Designing a two-helix binder against archease

The part of archease that this binder covers is a mixed surface. One side is a helix studded with acidic residues, with a tryptophan near its end. Beside it lies a strand with a lysine, two small alanines and a nearby aspartate, and the loop that follows the strand offers a threonine, a tyrosine and an isoleucine. A binder therefore meets negative charge, exposed aromatic rings and small greasy patches all within a short distance.

The target is archease from Acidobacteriota, a protein family known for assisting RNA ligation. Its sequence, and that of the starting 77-residue minibinder, are:

Target (archease): MSRRGFELLTHTADTGFRAYAEDLNGVLEEACRALVAVAMDASRAVTAEWRTVEAAGETLEDLAVNLLNEVLWLIDGERWTPAVVEVKAGEGSAAARLGGEPRDDSRHPPRIVVKAATYHQIRIGPSGGGWAAEIYLDI

Starting binder: MIELYRAIERIFLELLDFIQDRIIRRFRRIGRNQGGGFSEVALSILNAAYRLVRRLYTAFQRVFRRAERRLRRRRRQ

Nothing here was tested at the bench: the structures are modelled, and each effect on binding is a model's prediction.

The starting binder used two helices. On its first helix, Leu13 and Asp17 met the target's Lys115, with Asp17 forming a salt bridge to it. The second helix did most of the work. Its Arg51 and Arg55 paired with the target's Glu70, Arg66 paired with Glu58 and Asp62, and Arg54 reached backbone at Asn69 and Lys115. Tyr57 lay against the target's Ala116 and hydrogen-bonded to Asp138, while Arg62 and Arg65 rested on Tyr119. Each trial below was made on the incumbent, the best design so far.

The first trial was S44K/A48K, on the binder's second helix. Predicted binding was stronger, and the double mutant became the incumbent. Neither Ser44 nor Ala48 had held a steady contact with the target. Lys44 still had none, and Lys48 made only a slight contact with the target's Trp73. The contacts hardly explain the gain; added positive charge near an acidic surface may have helped. The two lysines were not tried apart, so neither can claim the credit.

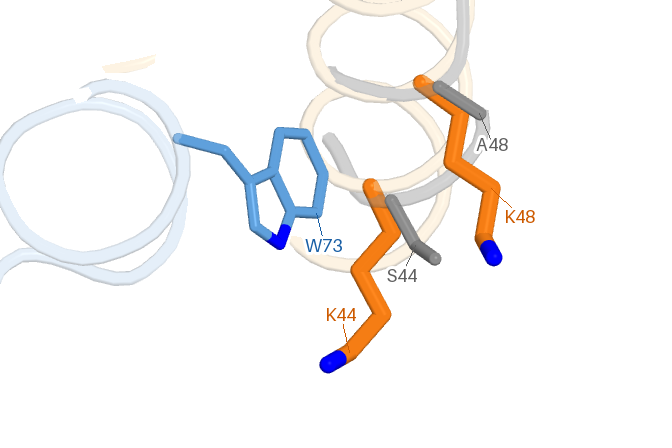
Close-up of S44K/A48K beside the target's Trp73, with the old side chains gray, the new ones orange and the target residue blue. Each close-up shows one of several predicted models, with close polar atoms joined by dashes; some don't hold up in repeat predictions, and the text doesn't count them.

The next trial, R65Y, changed a residue further along the same helix. The model predicted stronger binding, so Tyr65 was kept in the new incumbent. Arg65 had lain against the target's Tyr119. Tyr65 kept that contact and added Glu61 and Ile122. An aromatic ring probably suits a patch built from a tyrosine and an isoleucine better than a charged arginine does. Nearby, the binder's Thr58 gave up its contact with the target's Val65 and hydrogen-bonded to Asn69 instead.

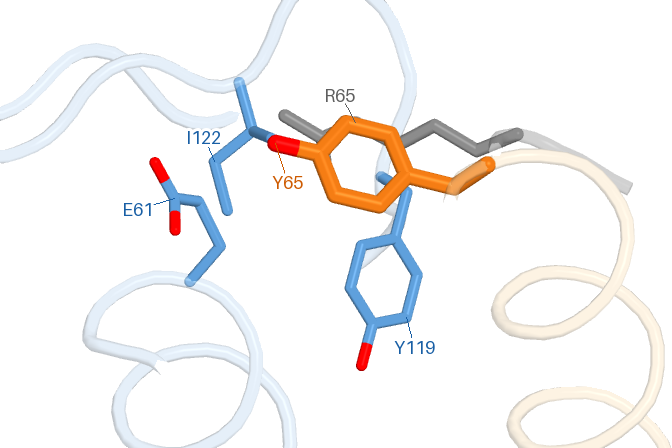
Close-up of R65Y with the target's Glu61, Tyr119 and Ile122.

R55K came next, a swap of one positive side chain for another. Predicted binding was about the same, and the incumbent stayed as it was, with Arg55. That arginine had formed a salt bridge with the target's Glu70, whereas Lys55 only grazed it. The loss may have cost little because the binder's Arg51 also pairs with Glu70.

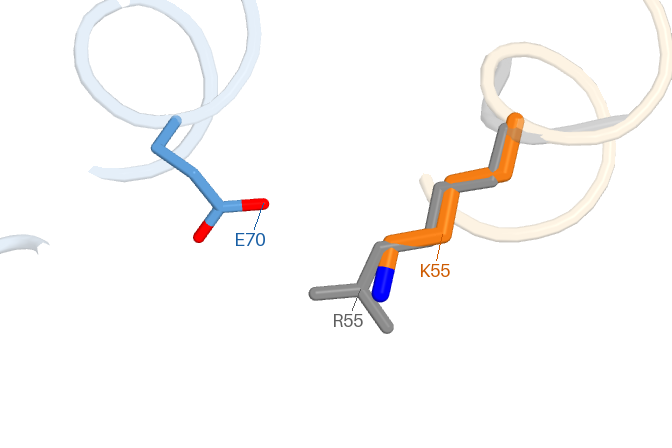
Close-up of R55K with the target's Glu70.

Trial four moved to the first helix with L13F. It was predicted to bind more weakly and was set aside. Leu13 touched the target's Lys115 and Asp138; Phe13 touched both and reached Ile139 as well. Around it, the binder's Gln61 lost its contact with the target's Thr118, and Thr58 went back from Asn69 to Val65. More contact at position 13 itself did not bring a better prediction, and the contact list gives no clear reason for the drop.

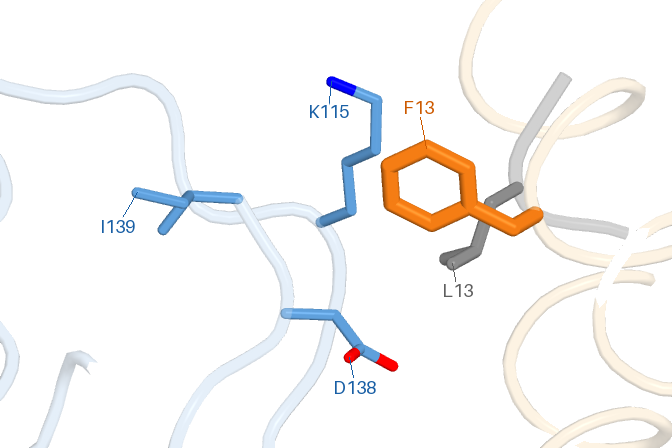
Close-up of L13F with the target's Lys115, Asp138 and Ile139.

The fifth trial brought back R55K, now joined by T58I. With the pair in place, predicted binding was stronger, and R55K/T58I entered the incumbent. Lys55 again made only slight contact with Glu70. At position 58, threonine's hydrogen bond to the target's Asn69 was replaced by isoleucine's contacts with Val65 and Tyr119. Next to it, the side chain of Gln61 gained a hydrogen bond to the backbone of Tyr119. Since R55K alone had made no real difference on this same background, T58I probably accounts for most of the gain, perhaps because a greasy side chain suits the valine and the tyrosine ring.

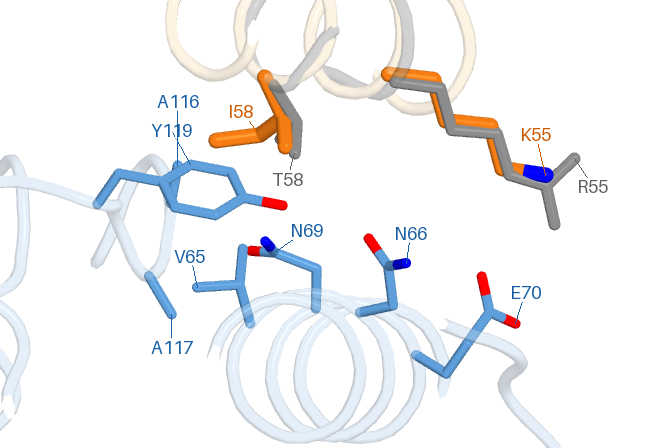
Close-up of R55K/T58I with target residues including Val65, Glu70 and Tyr119.

L13F was then tried again, on the updated incumbent. Once more predicted binding was weaker, and Leu13 stayed. In this background Leu13 touched only the target's Asp138, while Phe13 reached Lys115, Asp138 and Ile139. The binder's Glu9 also moved away from Asp138, which should ease a repulsion between like charges. Both changes look favorable on paper, so the contacts again fail to explain the result.

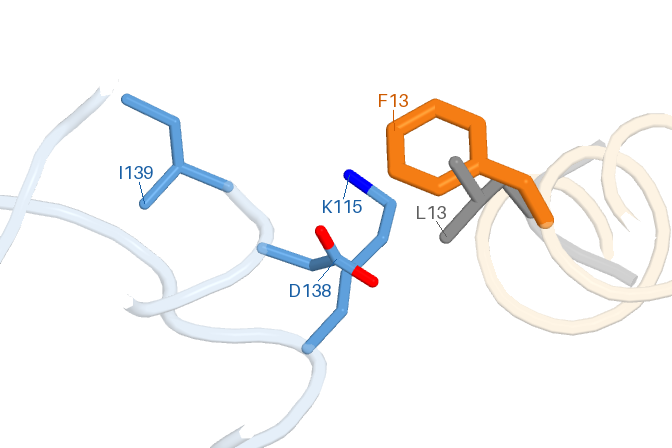
Close-up of the repeated L13F with the target's Lys115, Asp138 and Ile139.

The seventh trial, L43A, trimmed a residue near the start of the second helix. It left predicted binding about the same, and the incumbent was unchanged. Neither Leu43 nor Ala43 had a steady contact with the target, which fits a position that has little direct say in the interface.

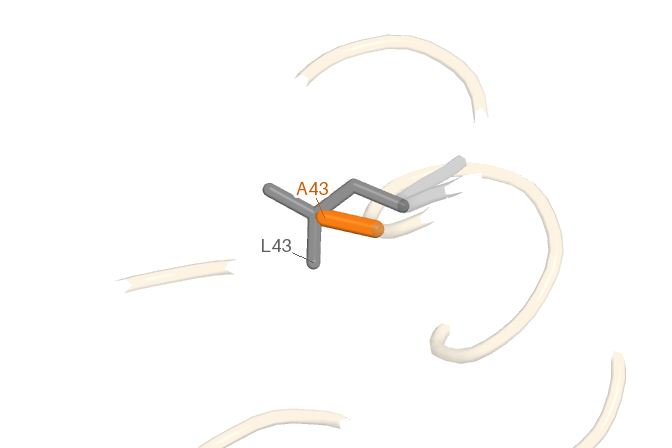
Close-up of L43A, where no target residue is close enough to be drawn.

L16A/Q61S shortened one side chain on each helix. The prediction was much weaker binding, and the pair was rejected. Leu16 had rested on the target's Lys115, and Ala16 lost that contact. Gln61 had touched Thr118 and hydrogen-bonded to the backbone of Tyr119, while Ser61 made only a slight contact with Tyr119. Both replacements are probably too short to reach what the originals reached. Because they were made together, the damage can't be divided between them.

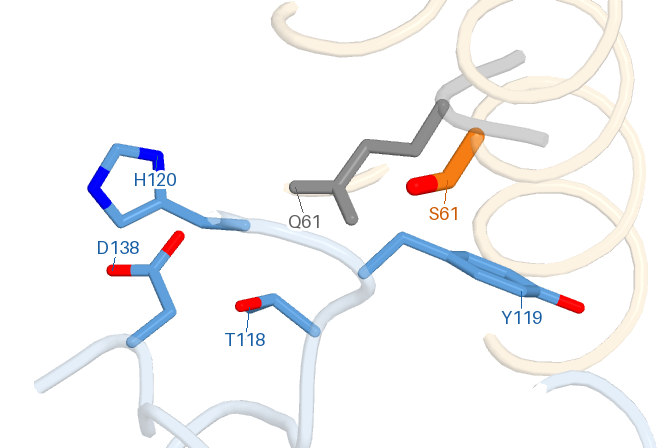
Close-up of Q61S from this double mutant, with the target's Thr118, Tyr119, His120 and Asp138.

Another pair followed, R51A/Q61N. Predicted binding came out weaker, and the incumbent held. Arg51 had formed a salt bridge with the target's Glu70 and lain against Trp73; Ala51 kept some contact with the tryptophan but had no charge to offer the glutamate. Asn61 kept the hydrogen bond to the backbone of Tyr119 but lost touch with Thr118. The missing salt bridge is a plausible cause, though this trial can't separate it from the change at position 61.

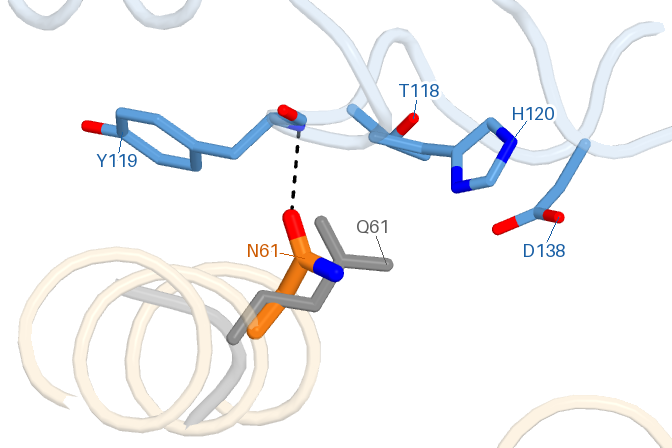
Close-up of Q61N from this double mutant, with the target's Thr118, Tyr119, His120 and Asp138.

Trial ten, I58F/Q61E, altered two neighbors on the face of the second helix. Predicted binding was much weaker, and neither mutation was kept. Ile58 had sat against the target's Val65 and Tyr119, with Gln61 beside it at Thr118 and Tyr119. With both changed, the model could no longer place the binder reliably, so there are no new contacts to interpret. Phenylalanine's extra bulk or glutamate's negative charge might be to blame, and the trial doesn't say which.

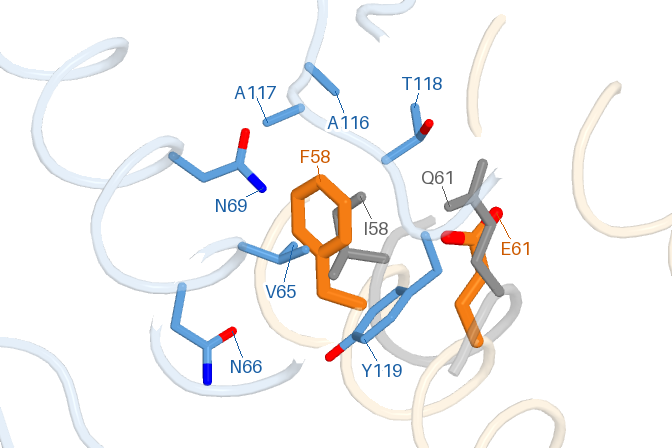
Close-up of I58F/Q61E with target residues including Val65, Thr118 and Tyr119.

R62K was a subtler test, since the positive charge stayed. Even so, predicted binding was weaker, and Arg62 remained. In the incumbent, Arg62 formed salt bridges with the target's Glu58 and Asp62 and lay against Tyr119. Lys62 held on to Asp62 and Tyr119 but lost Glu58. Arginine's larger charged group is probably better at serving two acids at once. The binder's Arg66 picked up a salt bridge with Asp62, which evidently was not enough to compensate in the prediction.

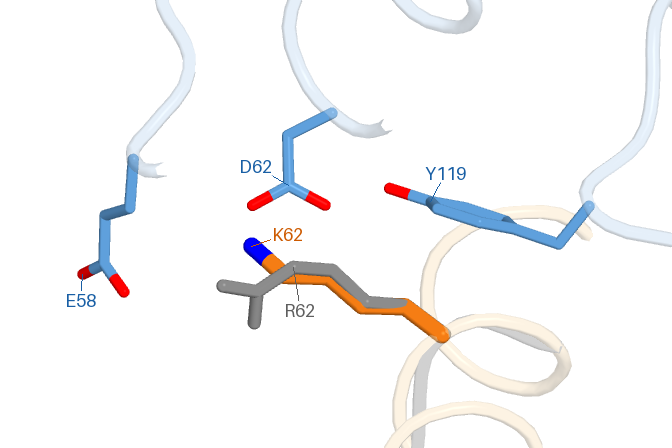
Close-up of R62K with the target's Glu58, Asp62 and Tyr119.

In the twelfth trial, L16F enlarged a side chain on the first helix. The model favored it: predicted binding was stronger, and Phe16 joined the incumbent. Leucine and phenylalanine both rested on the target's Lys115, and with Phe16 present the binder's Leu13 touched that lysine too. A broad aromatic ring can cover more of a lysine's long chain and also interacts well with positive charge, which may explain the gain.

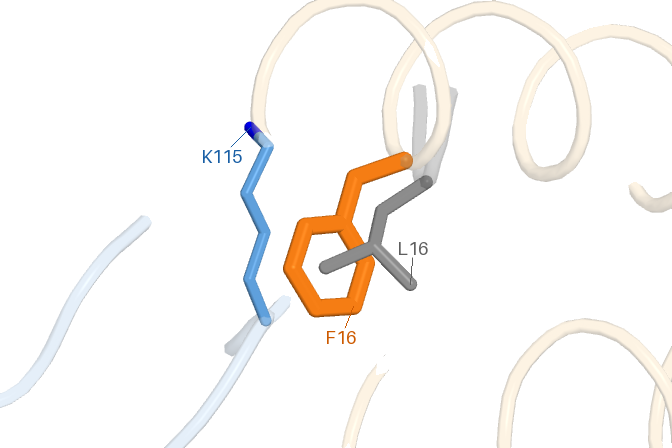
Close-up of L16F with the target's Lys115.

With Phe16 in place, L13F was tried a third time. Now predicted binding was about the same, and the incumbent kept Leu13. Both side chains touched the target's Lys115 and Asp138, so the likeness of their contacts fits the likeness of the outcome. The binder's Ile58 also gained a contact with Ala116, with no visible benefit.

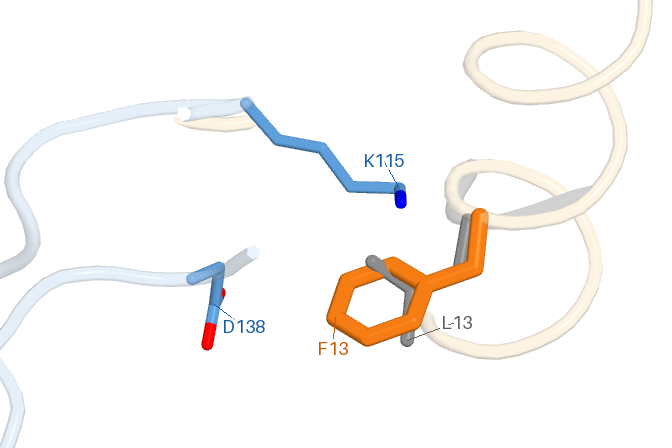
Close-up of L13F, tried alongside Phe16, with the target's Lys115 and Asp138.

R51H tested position 51 by itself. Predicted binding was weaker, and the mutation was dropped. His51 still lay against the target's Trp73, but the salt bridge with Glu70 was gone. Histidine is mostly uncharged at neutral pH, so it is likely a poor stand-in for arginine opposite a glutamate. New contacts from the binder's Lys48 to Trp73 and from Arg54 to the backbone of Val114 did not rescue it.

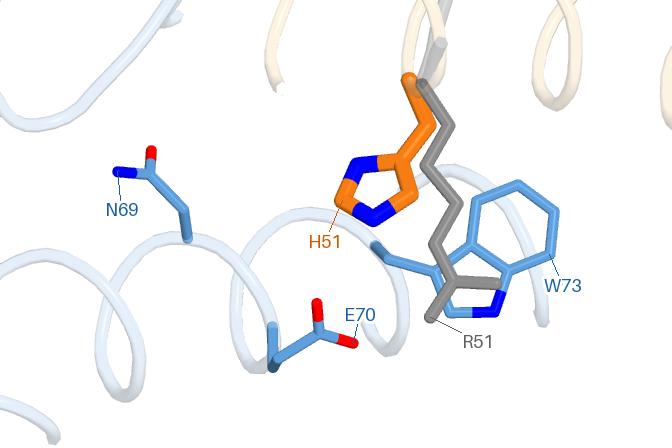
Close-up of R51H with the target's Asn69, Glu70 and Trp73.

The same histidine returned in A7R/R51H. This pair, too, was predicted to bind more weakly, and the incumbent stood. Position 7 had no steady contact with the target before or after the change. His51 this time formed a hydrogen bond with Glu70 while still touching Trp73. A hydrogen bond without arginine's full charge seems to be a lesser substitute for the salt bridge.

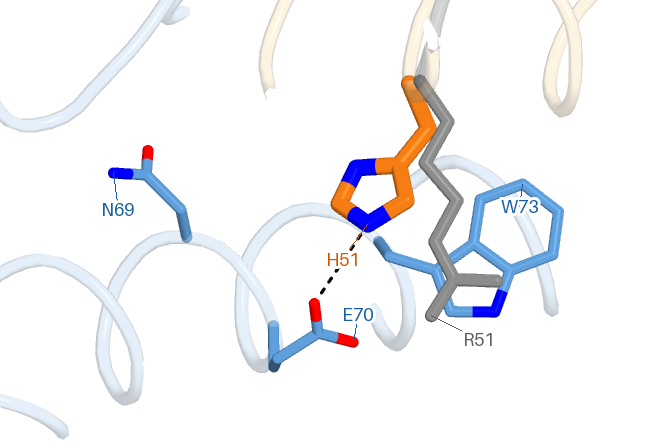
Close-up of R51H from the double mutant, with the target's Asn69, Glu70 and Trp73.

The sixteenth trial was Y57Q, in the middle of the second helix. Predicted binding was much weaker, and Tyr57 stayed. That tyrosine had lain against the target's Ala116 and Asp138 and hydrogen-bonded to the aspartate. With Gln57 the model lost its confident placement of the binder, so the new contacts can't be read. Glutamine is polar but has no ring, which suggests that the aromatic surface matters here.

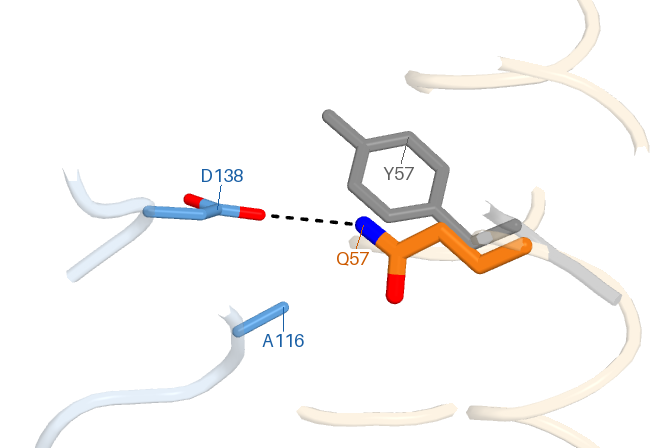
Close-up of Y57Q with the target's Ala116 and Asp138.

That was the last trial, and the best design overall is the incumbent from L16F. It carries S44K, A48K, R55K, T58I, R65Y and L16F, and its predicted binding is much stronger than that of the starting design.

Final binder: MIELYRAIERIFLELFDFIQDRIIRRFRRIGRNQGGGFSEVALKILNKAYRLVRKLYIAFQRVFYRAERRLRRRRRQ

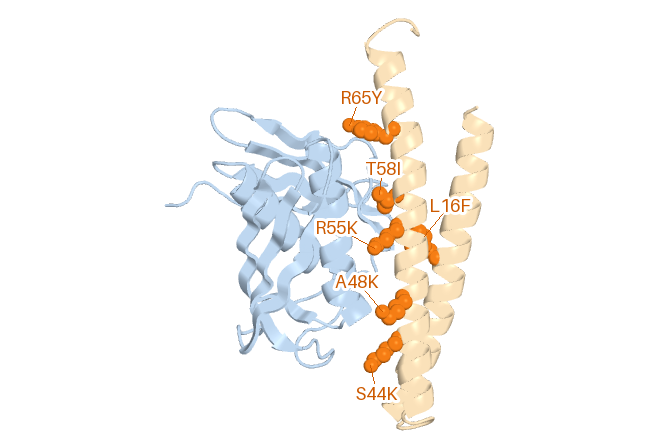
The whole final complex, with the target pale blue, the binder pale orange and the side chains that differ from the start shown as orange spheres.

What does this surface want from a binder? The predictions favor arginine opposite the target's acidic helix. At position 51 it pairs with Glu70, and histidine alone was predicted to be worse. At position 62 it pairs with Glu58 and Asp62, and lysine fell short. Position 55 is more forgiving, since arginine and lysine came out about equal.

Around the target's Tyr119, the predictions favor a greasy or aromatic side chain: tyrosine at position 65 and, most likely, isoleucine at 58. Phenylalanine at 58 was tried only alongside Q61E, so its failure there is not certain. Glutamine at 61 is the safest choice, although serine, asparagine and glutamate were each tested only with a second mutation.

Tyrosine at 57, against Ala116 and Asp138, is worth keeping. Over Lys115, phenylalanine at 16 was favored over leucine, while at 13 phenylalanine never beat leucine. The things to avoid are giving up the charge at 51, replacing the ring at 57, and assuming that a larger side chain or a longer list of contacts must mean a better binder.